The nanobody covered a mostly helical surface of a sugar (pentulose or hexulose) kinase from Saccharopolyspora. Several glutamates gave this patch an acidic character, and among them lay leucines, an arginine and a run of alanines and glycines where a helix passed into a loop. All structures and outcomes described here were computed rather than measured, with changes in binding taken from a model's assessment of each predicted interface.

Target sequence: MPRTFAETLSFVLRYQAESAEDVAARLRQLGLLGATAEWLEGVAAGAVFASDLEQRALAQVLRVPLEYFADPRTTALVDAVLVLTAALQQRNMQLVGPCRCGSVSAQDYLALYAALLLGSSVNS

Starting nanobody sequence: EVQLVESGGGLVQAGGSLGLSCSASGLIFSDSSMGWYRQAPGKQREFVARIFRKGKTDYADTVKGRFTISRDNAKNTVYLQMNSLKPEDTAVYYCSSLDRSWNNYWGQGTLVTVSS

Folding the sequences together gives this model.
Amino acid sequence: MPRTFAETLSFVLRYQAESAEDVAARLRQLGLLGATAEWLEGVAAGAVFASDLEQRALAQVLRVPLEYFADPRTTALVDAVLVLTAALQQRNMQLVGPCRCGSVSAQDYLALYAALLLGSSVNS
Amino acid sequence: EVQLVESGGGLVQAGGSLGLSCSASGLIFSDSSMGWYRQAPGKQREFVARIFRKGKTDYADTVKGRFTISRDNAKNTVYLQMNSLKPEDTAVYYCSSLDRSWNNYWGQGTLVTVSS
Repeated sequence: MPRTFAETLSFVLRYQAESAEDVAARLRQLGLLGATAEWLEGVAAGAVFASDLEQRALAQVLRVPLEYFADPRTTALVDAVLVLTAALQQRNMQLVGPCRCGSVSAQDYLALYAALLLGSSVNS
Repeated sequence: EVQLVESGGGLVQAGGSLGLSCSASGLIFSDSSMGWYRQAPGKQREFVARIFRKGKTDYADTVKGRFTISRDNAKNTVYLQMNSLKPEDTAVYYCSSLDRSWNNYWGQGTLVTVSS
């Protein structure tokens, strides 16, 4: 079975080490009035459906492209960046993150992935 | 290693009752949100019931009033009491946990068959 929205959401939340409370608070700042930690946990567990509006807000707060949840190529790219970033942080290496302003695109992640690979090979 | 082990599945007549349990190990149970899901042959897995860390519960509309989820933090166990069973409740029932770090774990499932 292809990875579900809930599984993809859980993956990015885990690698970004975001608390349910912090994410829910940022979602409420975007106007999602019903966003609570329990709501977010329900969505991540596959018990609660997230609307298109809620999915867009989640993508914005988590700094991933909206296509991350639906397009297999974007999913694979973002996952690779998340895994590589975590591995480099464990080695206490300098990291470059996605832009903090506005929407983040798949192309932003492609550039980040390339930069992370270049940084890795320079250290060899 | 995290393990979730379901038990209590079996064959039951329509209108009957059955209790499932799920024993958890290798995790901090009190920090975990626990749930039950089911998958009938040829269908996608569907949500049945969830119990949050603080005891709040949530149910699928198709089981409200018939099923009850509960947890025992001292025994690291979550339960699903199923009453007034119908043939459409026939499925493999899966236990699930989600911890504060977003790790999601699944059991191997227990088969429930409701005959008419």

In the starting model, the binder's Trp102 in CDR3 lay against the target's Leu13, Arg14, Ala20, Leu40, Glu41 and Ala44, and the binder's Leu98 also met target Glu41. From CDR2, Arg53 and Lys56 formed salt bridges with target Glu41 and Glu38 respectively, and Phe52 rested on target Glu38. Arg50 of the same loop hydrogen-bonded to the backbone of target Glu41 and touched target Ala45. From the framework, Tyr37 hydrogen-bonded to the backbone of target Ala45, and Phe47 covered target Ala47. Each trial was made on the best design so far, called the template, and compared with it.

Trial 1, p.Leu98Gln + p.Ser101Tyr, ranked worse. In the template's CDR3, Leu98 had leaned on target Glu41, while Ser101 only grazed target Arg14. The variant could not be placed reliably on the target, and either the polar glutamine or the bulky tyrosine could have been responsible.

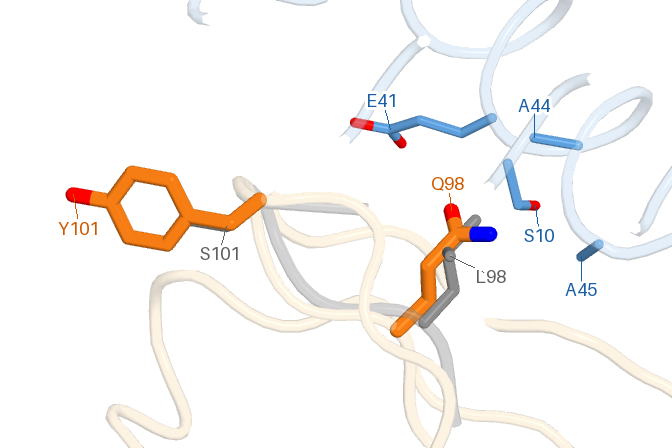
The p.Leu98Gln + p.Ser101Tyr replacements, with old side chains in gray, new ones in orange, and target Ser10, Glu41, Ala44 and Ala45 in blue. These views use one predicted model apiece and draw its polar contacts as dashes; some don't hold up in repeat predictions, and the text doesn't count them.

In trial 2, p.Trp102Leu was predicted to bind more weakly. Besides its broad packing, the tryptophan had hydrogen-bonded to the backbone of target Glu18 and, through its own backbone, to target Arg14. Leucine is hydrophobic but lacks both the wide ring and its NH donor, which may explain why no dependable complex emerged.

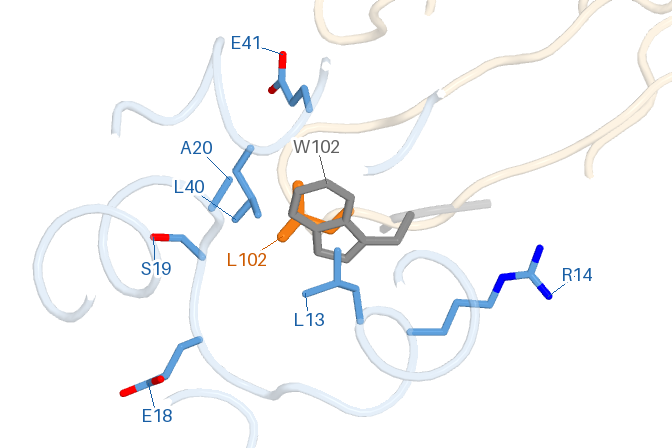
The p.Trp102Leu replacement among target Leu13, Arg14, Glu18, Ala20, Leu40 and Glu41.

With p.Lys56Ser in trial 3, computed binding went up. This CDR2 position exchanged a salt bridge with target Glu38 for a hydrogen bond to the same residue. A short hydroxyl side chain may have engaged the carboxylate at less cost than holding a long, flexible lysine still. Ser56 entered the template.

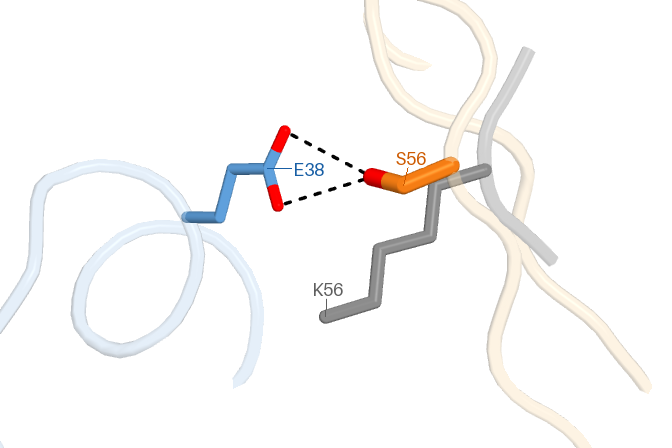
The p.Lys56Ser replacement beside target Glu38.

Trial 4 combined p.Phe52Trp + p.Arg100Lys and was computed to be unfavorable. In the template, Phe52 lay against target Glu38 and Glu41, and Arg100 in CDR3 formed a salt bridge with target Glu21. Both replacements were conservative, yet the variant's position was uncertain, and the effect of the larger ring could not be separated from that of losing the guanidinium group.

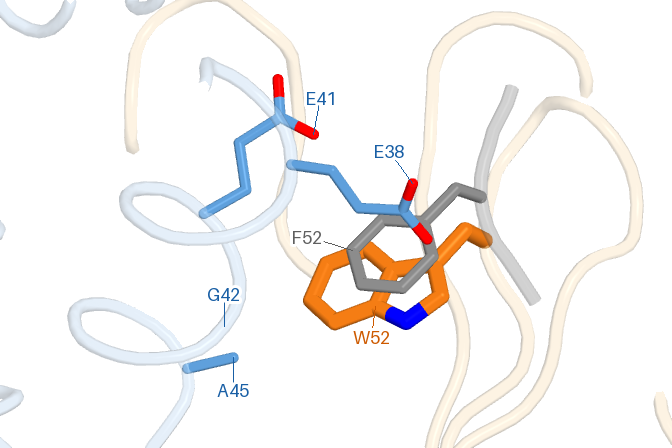
The p.Phe52Trp replacement with target Glu38, Glu41, Gly42 and Ala45.

The pair in trial 5, p.Phe52Glu + p.Trp102Phe, ranked far worse. No reliable arrangement was found. Glutamate would have brought a negative charge near target Glu38 and Glu41, while phenylalanine would have lacked the tryptophan's reach and side-chain hydrogen bond. Either or both may have mattered.

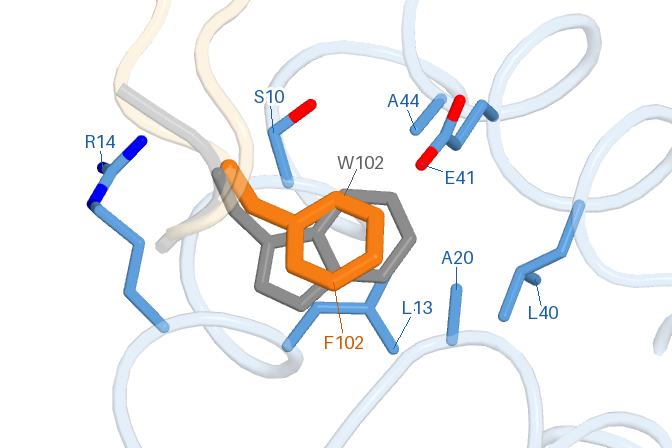
The p.Trp102Phe replacement with target Leu13, Arg14, Ala20, Leu40, Glu41 and Ala44.

Trial 6, p.Asp58Ser, was predicted to bind much more tightly. The CDR2 aspartate had only brushed target Val48, and the serine made similarly faint contact with target Ala47 and Val48, while the binder's Arg50 gained packing on target Ala47. These small shifts hardly explained so large a gain. Removing a negative charge near an acidic surface was a plausible cause, as was avoiding the cost of stripping water from a carboxylate. Ser58 was carried forward.

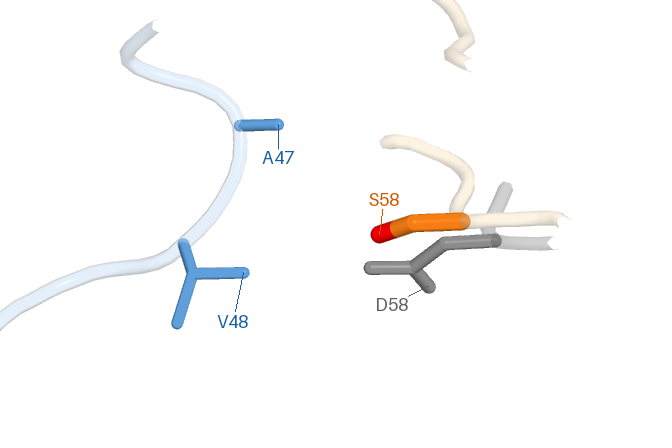
The p.Asp58Ser replacement near target Ala47 and Val48.

In trial 7, p.Arg50Ile + p.Ser58Leu ranked better. The arginine had rested on target Ala45 and Ala47, and the isoleucine kept only the latter contact. The binder's Leu58 just reached target Val48, and its Leu98 gained packing on target Ala44. Aliphatic side chains may have suited this nonpolar stretch, although neither replacement was tested alone. Both joined Ser56 in the template.

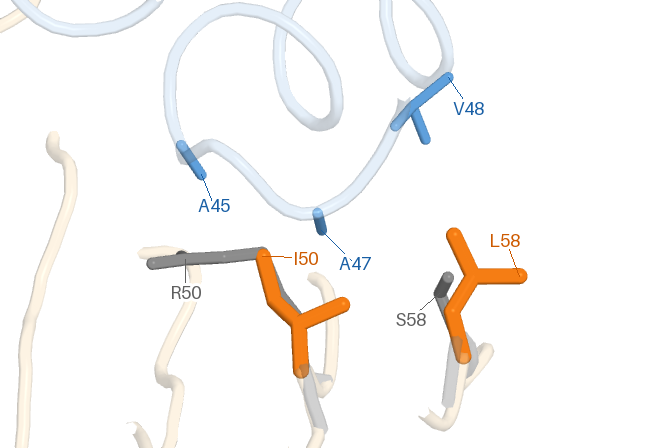
The p.Arg50Ile + p.Ser58Leu replacements with target Ala45, Ala47 and Val48.

Trial 8 introduced p.Ile50Phe + p.Phe52Lys, and computed binding went down sharply. The new Phe50 covered target Ala45 as well as Ala47, and the binder's Leu58 also met target Ala47. The old ring at binder position 52 had spanned target Glu38, Glu41 and Gly42, whereas the lysine engaged only Glu38, through packing and a salt bridge. The binder's Ser56 lost its hydrogen bond to that glutamate. The new contacts apparently did not make up for those lost.

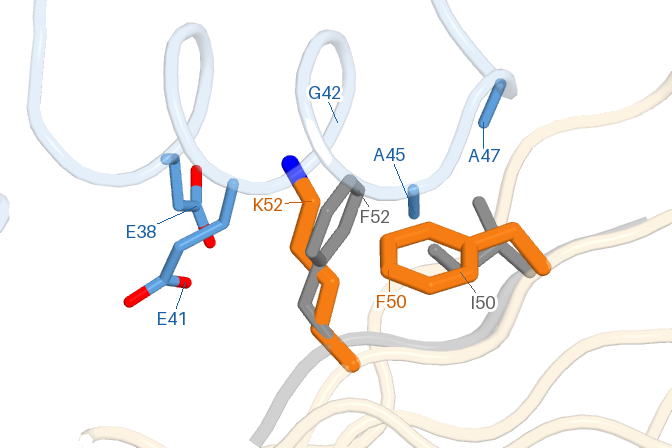
The p.Ile50Phe + p.Phe52Lys replacements with target Glu38, Glu41, Gly42, Ala45 and Ala47.

For trial 9, p.Trp102Lys was computed to be strongly unfavorable. The tryptophan's extensive contacts gave way to a complex that could not be modelled with confidence. A slender, charged chain was probably a poor substitute for a flat ring against the target's leucines and alanines, especially beside target Arg14.

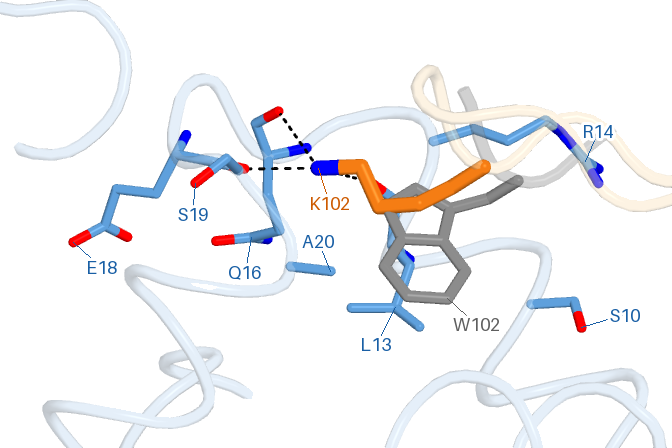
The p.Trp102Lys replacement with target Ser10, Leu13, Arg14, Glu18 and Ala20.

Trial 10, p.Ile50Arg + p.Ser101Gly, ranked about level with the template, which was retained. The restored arginine lay on target Ala45 instead of Ala47, which the binder's Leu58 picked up. Glycine, like serine before it, scarcely reached target Arg14. The binder's Phe52 lost its packing on target Glu41, and its Leu98 drew away from target Ala44 and Ala45, with no evident net cost.

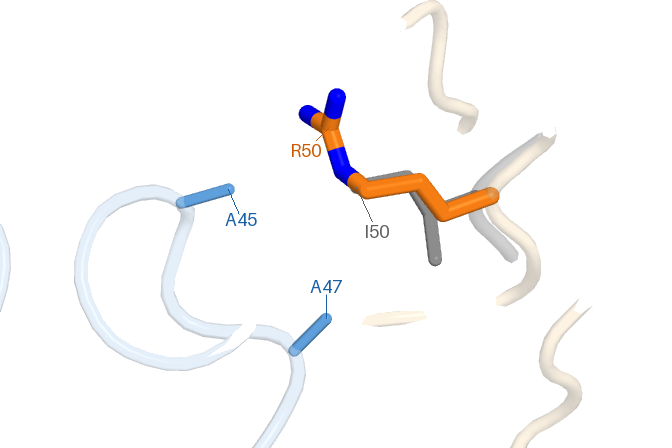
The p.Ile50Arg replacement beside target Ala45 and Ala47.

In trial 11, p.Ile50Arg + p.Ser56Thr left computed binding essentially unchanged and was not adopted. The contacts of binder positions 50, 58 and 98 shifted as in the preceding trial. Threonine preserved the hydrogen bond to target Glu38 and added packing against it. Together, the two trials suggested that isoleucine was not essential at binder position 50 when Leu58 was present, though each carried a second replacement.

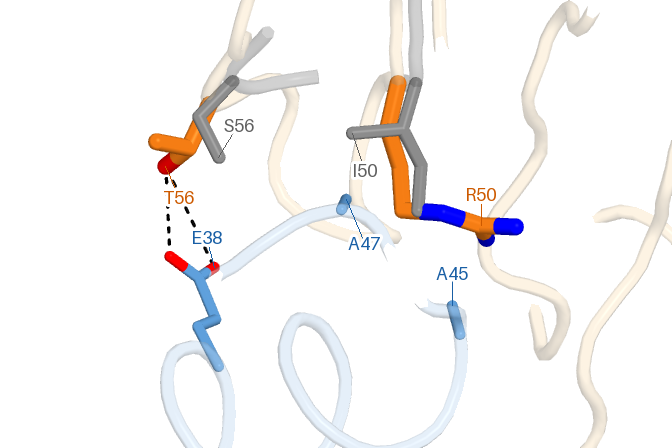
The p.Ile50Arg + p.Ser56Thr replacements with target Glu38, Ala45 and Ala47.

The variant in trial 12, p.Trp102Asn, was predicted to bind far more weakly. It had no trustworthy placement on the target. Asparagine can donate a hydrogen bond, as the tryptophan had to the backbone of target Glu18, but offers little nonpolar surface. Taken with the leucine and lysine results, this suggested that the site favored the indole's combination of size, shape and donor.

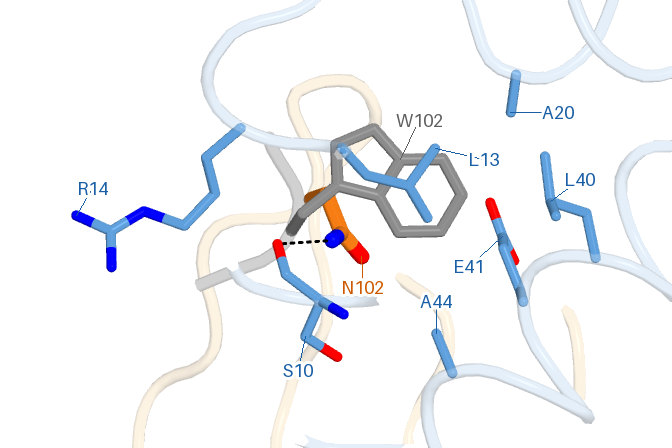
The p.Trp102Asn replacement among target Leu13, Arg14, Ala20, Leu40, Glu41 and Ala44.

Trial 13 made p.Phe52Lys alone and ranked far worse. Lysine again lay against target Glu38 and paired with its charge, giving up the ring's contacts with target Glu41 and Gly42, while the binder's Leu58 gained target Ala47. This replacement was thus enough for a large loss without the Phe50 of trial 8. Glycine leaves a helix backbone exposed, and a flat ring probably covered that spot better than a flexible chain.

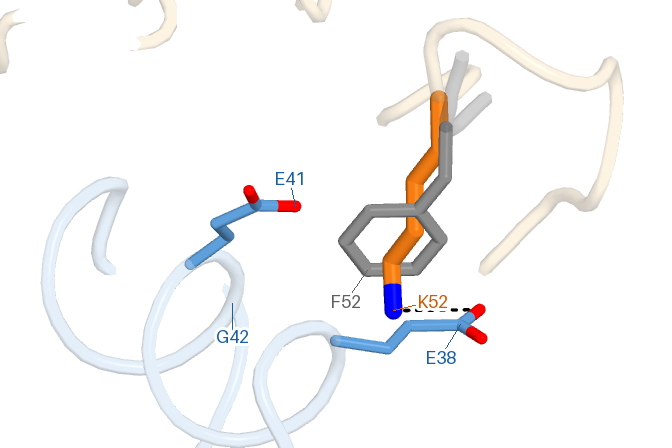
The p.Phe52Lys replacement against target Glu38, Glu41 and Gly42.

With p.Ser33Tyr + p.Arg100Lys in trial 14, computed binding dropped steeply. In CDR1, a serine that had hardly touched target Glu41 became a tyrosine resting on target Ala45, and the binder's Phe52 lost contact with target Glu41. The binder's Lys100 held no steady contact in place of the arginine's salt bridge to target Glu21. Crowding by the tyrosine and loss of the bridge were both possible causes.

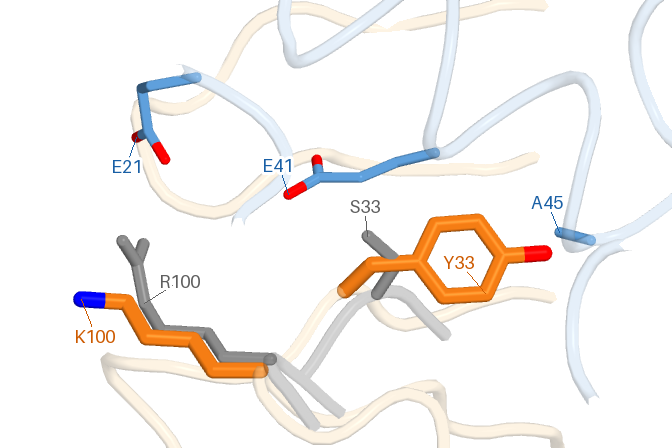
The p.Ser33Tyr + p.Arg100Lys replacements with target Glu21, Glu41 and Ala45.

Trial 15, p.Ser101Glu, was computed to be roughly neutral, and the template stood. Both side chains only skimmed target Arg14, and no salt bridge formed despite the opposite charges. The position appeared to lie at the margin of the interface.

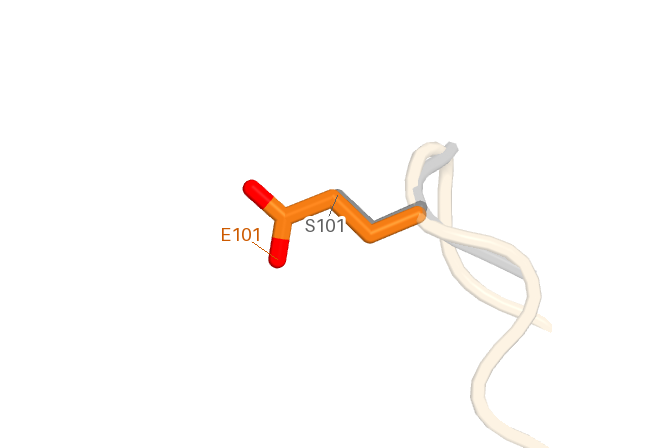
The p.Ser101Glu replacement, with no target residue near enough to be drawn.

In trial 16, p.Arg53Pro + p.Leu98Pro was predicted to bind much more weakly. The template's Arg53 had formed a salt bridge with target Glu41, and its Leu98 had covered target Glu41, Ala44 and Ala45. The prolines removed both side chains and may have distorted CDR2 and CDR3, but the modelled complex was too uncertain to tell.

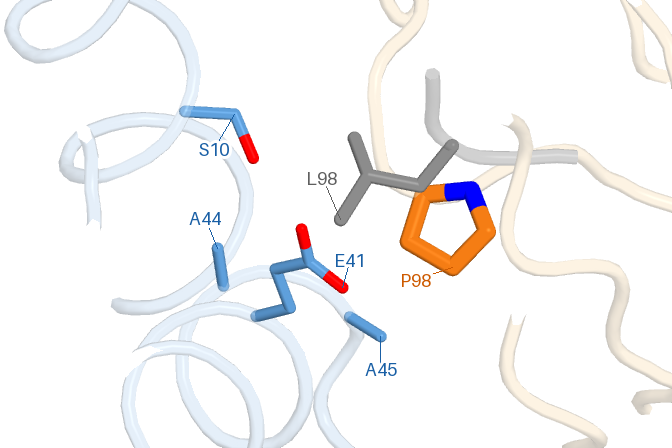
The p.Leu98Pro replacement with target Ser10, Glu41, Ala44 and Ala45.

Trial 17 paired p.Phe52Asn + p.Ser56Gly and ranked far worse. It removed both the ring over target Glu38, Glu41 and Gly42 and the hydroxyl bonded to target Glu38, leaving no well-defined binding mode. The result agreed with the other losses at binder position 52, although glycine may also have loosened the loop.

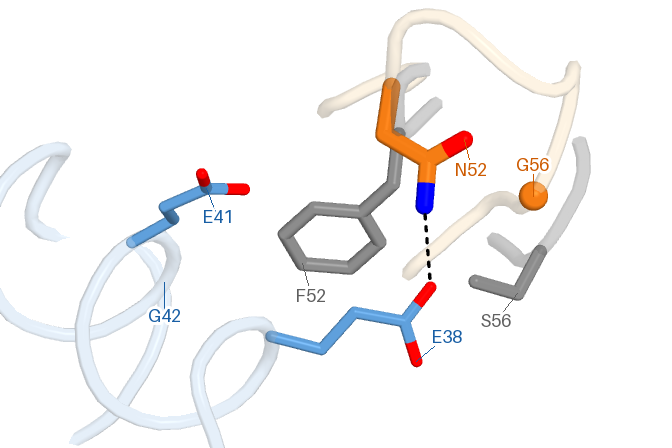
The p.Phe52Asn + p.Ser56Gly replacements with target Glu38, Glu41 and Gly42.

The best design overall was the template established in trial 7, which differed from the start by p.Arg50Ile + p.Lys56Ser + p.Asp58Leu, all in CDR2. It was predicted to bind far more tightly than the starting nanobody, and its interface was modelled with confidence.

Final nanobody sequence: EVQLVESGGGLVQAGGSLGLSCSASGLIFSDSSMGWYRQAPGKQREFVAIIFRKGSTLYADTVKGRFTISRDNAKNTVYLQMNSLKPEDTAVYYCSSLDRSWNNYWGQGTLVTVSS

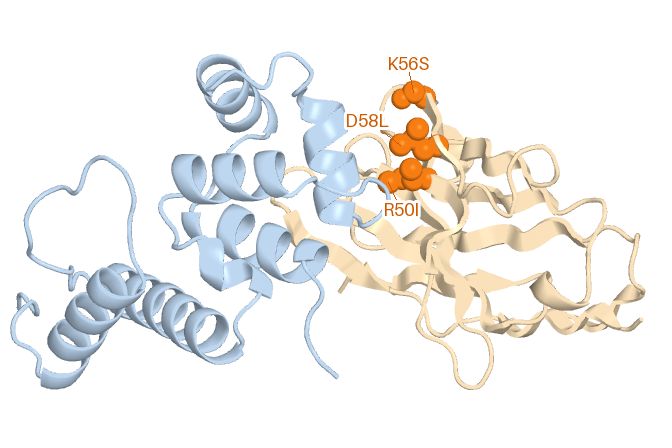
The whole final complex, with the target in pale blue, the binder in pale orange and the side chains that differ from the start as orange spheres.

The predictions favored a binder built around two aromatic residues: Trp102 against the target's Leu13, Arg14, Ala20, Leu40, Glu41 and Ala44, and Phe52 across the target's Glu38, Glu41 and Gly42. Around them, the best design kept Arg53 and Arg100 paired with target Glu41 and Glu21, and a hydrophobic Leu98 over target Glu41, Ala44 and Ala45. Those three binder positions were changed only in double replacements, so their individual importance remained uncertain, and the framework contacts of Tyr37 and Phe47 were never tested.

Elsewhere on the binder, the predictions favored a small hydroxyl side chain at position 56 and an uncharged residue at 58. Position 50 appeared to accept isoleucine or arginine, and position 101 serine, glycine or glutamate. They argued against aspartate at 58, smaller or charged substitutes for Trp102, and prolines together at 53 and 98. Acidic as the target surface was, a salt bridge was no guarantee of tighter predicted binding: opposite target Glu38, lysine ranked below serine at binder position 56 and far below phenylalanine at 52.